# Mutating a helical minibinder against a Paenibacillus HPP family protein

Target, an HPP family protein from Paenibacillus: MSKIRVVMVSLYLMVIYWASSHFPDVHTLFFPTLGAFCLLFLMRSFERTAWARISVGAVIGATVGNVLYSINPGPVTFFLNALLMITLITRMKWNAPPILAVAFIPYFSHPTTVWTLPLSVALSLSGLIATLWITETLERGLESRKDKEFELESGM

Starting binder, 73 residues: SDPEEALEEAGDIELELALRYERREEEGGSEEELEEIDAELAVASVVFTAAMIKAGPEASFRNMLSMLSRLSN

Structure prediction before any mutation:
Amino acid sequence: MSKIRVVMVSLYLMVIYWASSHFPDVHTLFFPTLGAFCLLFLMRSFERTAWARISVGAVIGATVGNVLYSINPGPVTFFLNALLMITLITRMKWNAPPILAVAFIPYFSHPTTVWTLPLSVALSLSGLIATLWITETLERGLESRKDKEFELESGM
Amino acid sequence: SDPEEALEEAGDIELELALRYERREEEGGSEEELEEIDAELAVASVVFTAAMIKAGPEASFRNMLSMLSRLSN
């Protein structure tokens, strides 16, 4: 695990938490499942397109969960949400277990608005993807420098 | 106290399962093995999310940073 990836993602979390704390209109940018997505993207070897696919899946999950919760916050829609999201995750092969958790956020937080969470998820994960993209670029630079140092050390 | 303890436990389980997935993937684990771990991770992520909501944003932030710090070691 590259330490630079962990440091960069940690910095992103600090920024998003700070923004969530100081700007009440966007306090949901620090949504509960964000840490699980950070862990997922740090530990798995995903292509850049997979980051985008998973983020779209998370937005869909947030939307499904909020719509079902807004219709009826009872056990029937809870069951339908679970059934629908498990089916979608399996069929779309998002390979991202936290998407299920995002869909259930409204059932634990009891929101009064429908659109705040999907928008917050989209913005927060876009920022996470941007952070990882920048980190990947930095890793390439560091890897090139290490290759040069190795050649010099080995007398190549 | 009790909500933060539940959050810490849920976060530990989430991290443990994530590390197990990474280890099995590196060892050349079958798609079926990885999907089984993913199913466990999905349930763990729901529990973790519920614990984060119950503990509040400050405790959640501390838990997330602690978890990421353990990854760097």

The site is mostly helical and hydrophobic. Binder helix 1 lies against target L39, M43 and R44. Helix 2 runs from target P97 toward F108 and reaches P32 and T33, while helix 3 covers the target's V6 to Y17 stretch and F30. All structures and binding changes here are computed predictions, not observations.

Each mutant is made from the baseline, meaning the best design so far.

## Helix 3 and its neighbors

Versus the starting baseline, M67P is predicted to bind far worse. Binder M67 rests on target L39, whereas proline makes no lasting contact, and the neighboring binder L68 loses target S10. Proline lacks a backbone NH, so it probably distorts helix 3 as well.

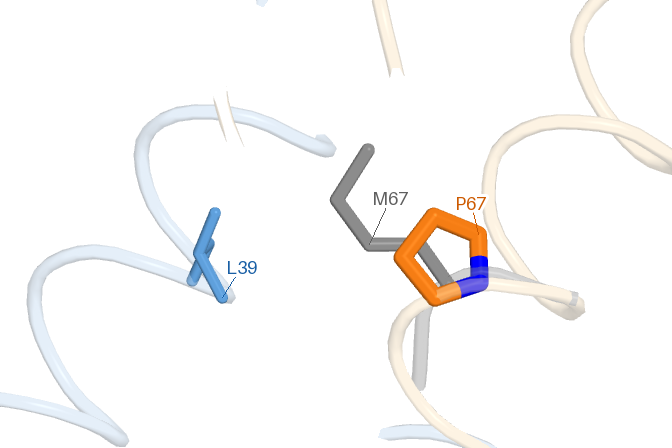
M67P beside target L39, with the old side chain gray, the new one orange and target residues blue. In every panel, a dashed line is a polar contact in that particular model; only those that persist from model to model count as bonds in the text.

The A18M/F61L form is predicted to grip the target more tightly and becomes the baseline. In helix 1, methionine keeps alanine's contact with target M43 and reaches L40 in place of L39. In helix 3, leucine retains target L13, Y17 and F30 but gives up M14. Binder L15 loses target L39, and binder E22 loses M43. A longer, flexible side chain at 18 plausibly suits this greasy patch, but this mutant cannot separate the two mutations.

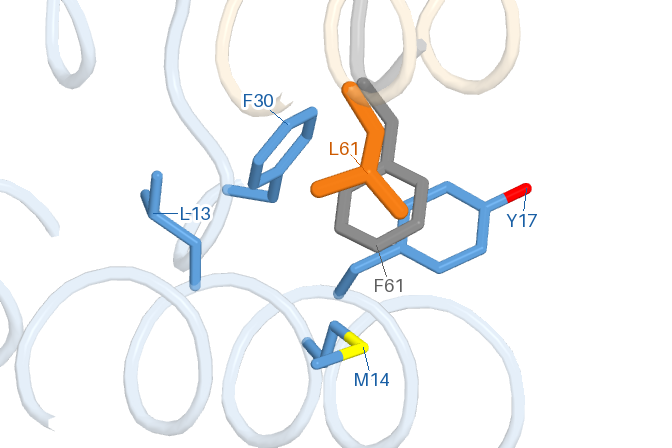
F61L with target L13, M14, Y17 and F30.

Modeled next is S45D, in helix 2, which appears to enhance binding and is carried forward. Serine only grazes target P97, P98 and A101, while aspartate settles against P98. Binder M64 loses target F30. The contacts do not fully explain the gain, though a negative charge may suit the start of the target helix around P98.

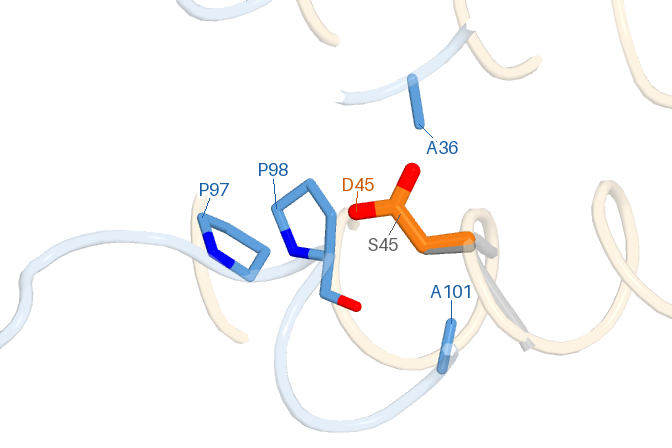
S45D with target A36, P97, P98 and A101.

The L68F complex is predicted to hold together about as tightly as the baseline, so leucine stays. Binder L68 touches target S10, and the ring adds V9, L13, C38, L39 and L42. In helix 1, binder E14 also picks up target L39. There seems to be room for bulk here, but the wider contact brings no clear benefit.

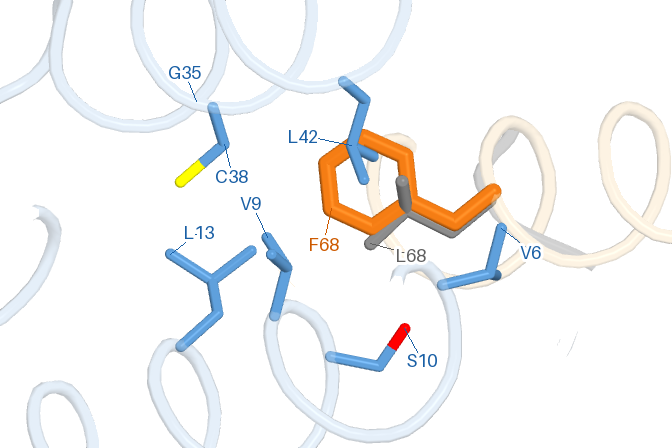
L68F among target V6, V9, S10, L13, G35, C38 and L42.

Against the baseline, M64K is expected to bind far worse. Lysine keeps methionine's contacts with target L13 and G35 and even adds F30, but binder L15, P57 and S60 lose target M43, Y17 and F30, respectively. The likely cost is putting a charge in a nonpolar spot with nothing to pair with.

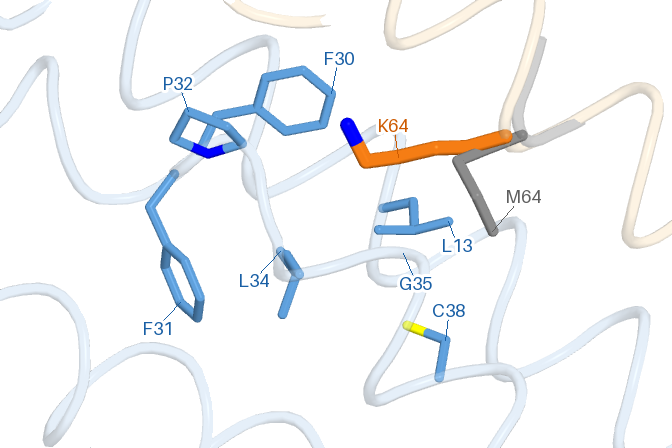
M64K with nearby target residues including L13, F30 and G35.

The E58F form has a weaker predicted grip. Binder E58, in helix 3, only brushes target Y17, while phenylalanine lies against it. That aromatic pairing sounds attractive, and the contacts do not explain the loss.

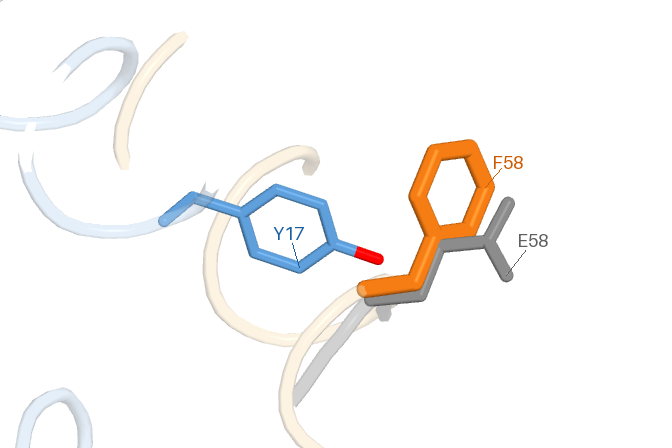
E58F beside target Y17.

In the model, L68H appears to leave binding about the same, and it is not kept. Histidine turns leucine's contact with target S10 into a hydrogen bond and also touches V6 and L42. Together with L68F, this suggests that position 68 accepts both polar and nonpolar rings.

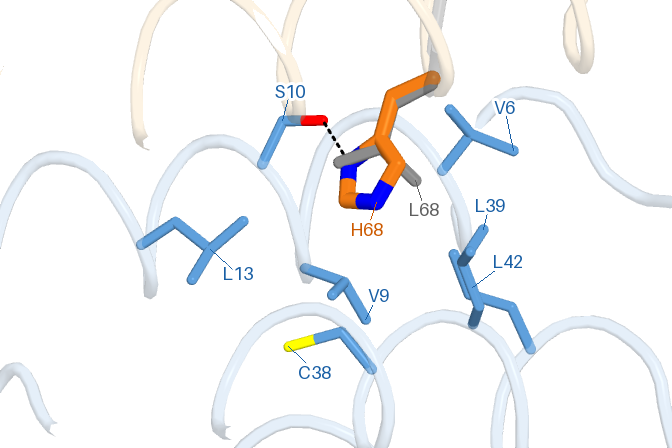
L68H with nearby target residues including V6, S10 and L42.

The P57W complex is predicted to be far weaker than the baseline. Binder P57 sits against target Y17 and F30 near the start of helix 3. With tryptophan, the model finds no reliable placement for the binder, so the new contacts are unknown. The large ring may not fit, or proline may be needed to shape the start of the helix.

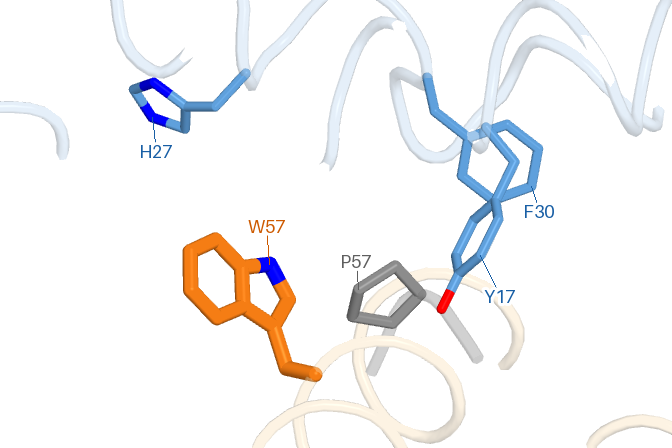
P57W laid onto the earlier design's pose, with target Y17, H27 and F30.

## Around target A36, L39 and M43

Versus the baseline, F48W is predicted to bind better, and it joins A18M/S45D/F61L in the new baseline. Binder F48, in helix 2, hardly reaches target A36, whereas tryptophan covers G35, A36 and L39. Binder T49, M64 and L65 gain target P32, F30 and L13, respectively, while binder P57 loses Y17. Glycine and alanine leave a shallow stretch on the target helix that the broader ring probably fills.

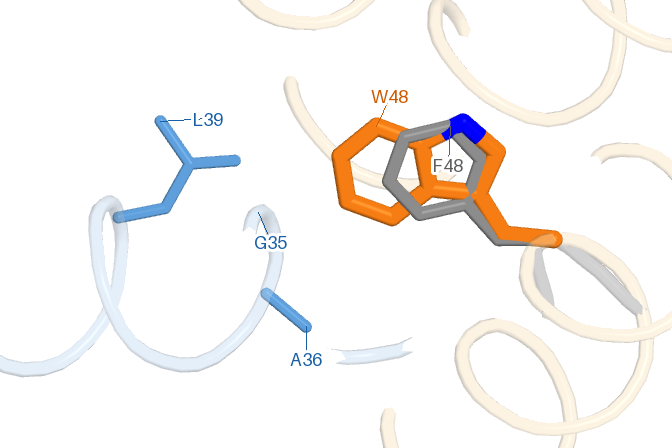
F48W against target G35, A36 and L39.

The M18R form is expected to grip less tightly. Arginine keeps methionine's contacts with target L39, L40 and M43 and adds a hydrogen bond to the backbone of A36. It also brings a positive charge near target R44. Repulsion and the cost of shielding that charge from water probably outweigh the new bond.

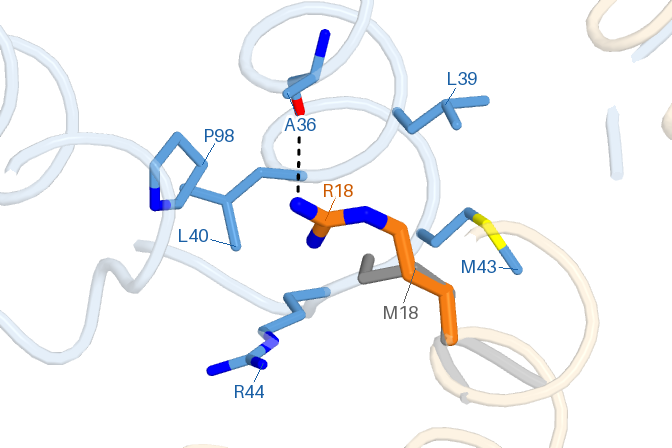
M18R with nearby target residues including A36, L39, L40, M43 and R44.

With E14K, modeled binding is severely impaired. Binder E14, in helix 1, only skims target A36 and L39, while lysine leans on L39. Binder L15, M18 and W48 lose target M43, L40 and A36, respectively, although binder T49, M52 and P57 gain I105, G35 and Y17. The charge reversal seems to shift the interface away from helix 1, though the contacts do not show why.

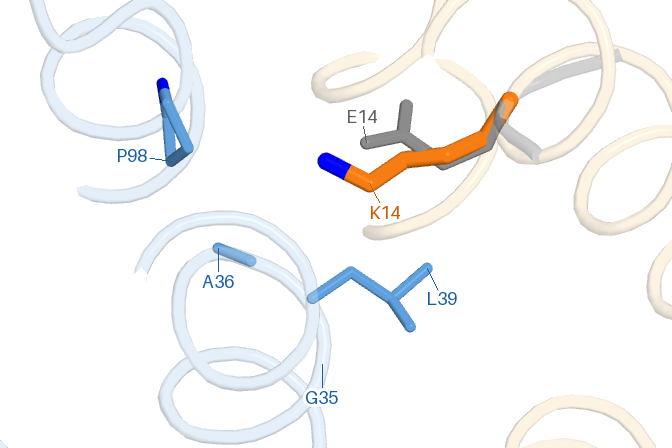
E14K with target G35, A36, L39 and P98.

The E22A complex comes out about as tight as the baseline in the prediction, so glutamate remains. Binder E22 is only marginally in touch with target M43, and alanine has no persistent contact. Binder A42 also loses target P97. Position 22 appears to contribute little.

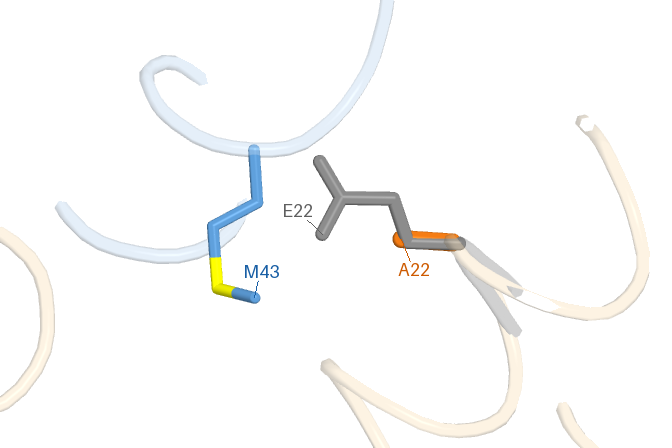
E22A near target M43.

## Target T33, R44 and Y17

Compared with the baseline, T49V is predicted to bind worse. Binder T49, in helix 2, touches target P32 and hydrogen bonds to T33. Valine keeps P32 and adds A101 and I105 but cannot make that bond, and binder S60 loses target F30. Since the two side chains are similar in shape, the missing hydroxyl is the likely cause.

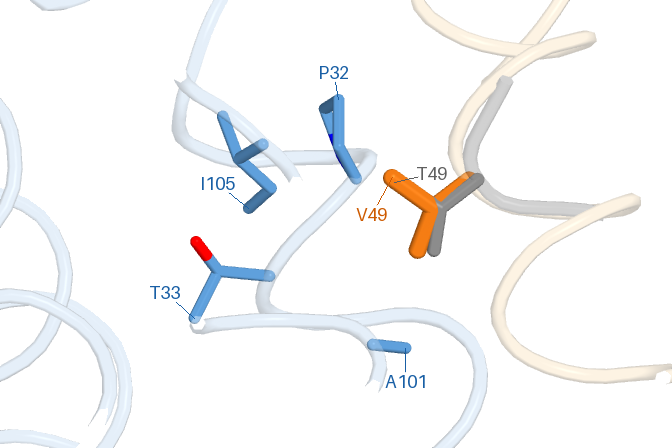
T49V with target P32, T33, A101 and I105.

The L15I/L41R form has a far weaker predicted grip. In helix 1, isoleucine loses leucine's contact with target M43, while binder M18 and L19 lose L40 and M43, respectively. In helix 2, arginine keeps leucine's contact with target P97 but sits close to the like-charged R44. Either the β-branched side chain or the charge could be responsible, or both.

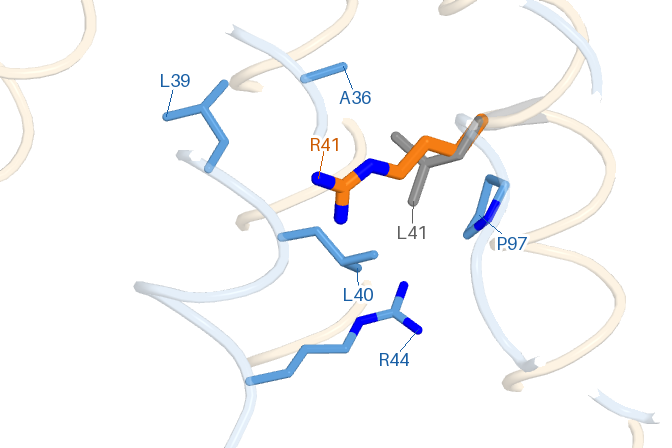
L41R with target A36, L39, L40, R44 and P97.

Modeling L41E also gives severely impaired binding. Glutamate keeps leucine's contact with target P97 and forms a salt bridge with R44, while binder L15 loses target M43. Binder D38 already pairs with R44, so another acid may add little. Both charged replacements fit the idea that position 41 needs a hydrophobic side chain, though the arginine came with a second mutation.

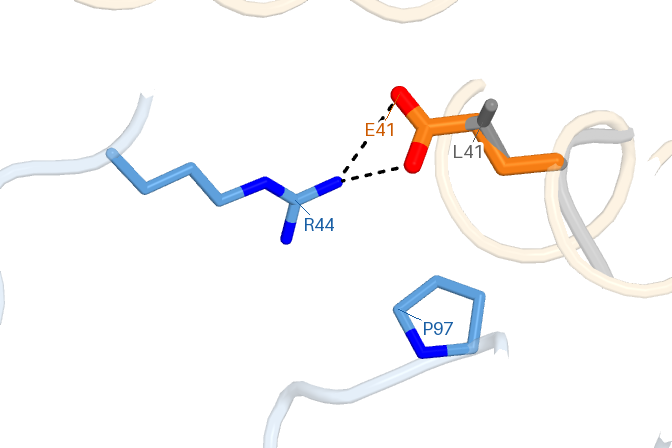
L41E with target R44 and P97.

The L61F complex is predicted to be about as tight as the baseline, which keeps its leucine. Restoring phenylalanine retains target L13, Y17 and F30 and recovers M14, while binder L68 and L71 gain target L13 and L42, respectively. This suggests that A18M supplied the earlier A18M/F61L gain, although the background now includes S45D/F48W.

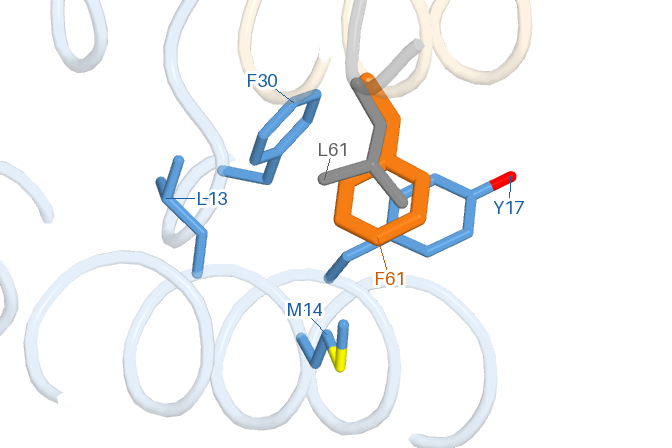
L61F with target L13, M14, Y17 and F30.

## The whole interface

The best design is A18M/S45D/F48W/F61L. It is predicted to bind far better than the start, and its interface is modeled with confidence.

Final binder: SDPEEALEEAGDIELELMLRYERREEEGGSEEELEEIDAELAVADVVWTAAMIKAGPEASLRNMLSMLSRLSN

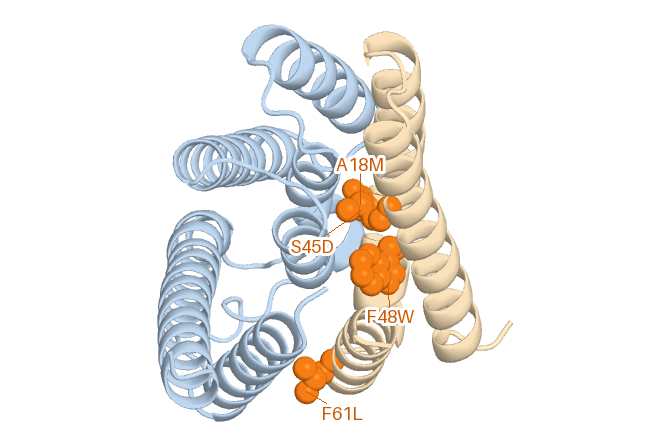
The final complex, with the target pale blue, the binder pale orange and the side chains that differ from the start as orange spheres.

The predictions favor a largely hydrophobic face. They want a long, uncharged side chain at binder 18 against target L39, L40 and M43, tryptophan at 48 over G35 and A36, and leucine at 41 against P97. In helix 3, they favor keeping P57, M64 and M67, with leucine or phenylalanine at 61. Binder V46, A50 and I53 cover the patch around target F108, but were never varied.

The favored polar residues are aspartate at 45 beside target P98, threonine at 49 bonded to T33, and the original glutamates at 14 and 58. The binder's D38 salt bridge to R44 is present at both start and finish, though untested. Positions 22 and 68 tolerate the replacements tried.

The predictions argue against positive charge at binder 14, 18 or 64, charge at 41, proline at 67 and a large ring at 57. On this target, an added contact, hydrogen bond or salt bridge is not enough by itself to improve predicted binding.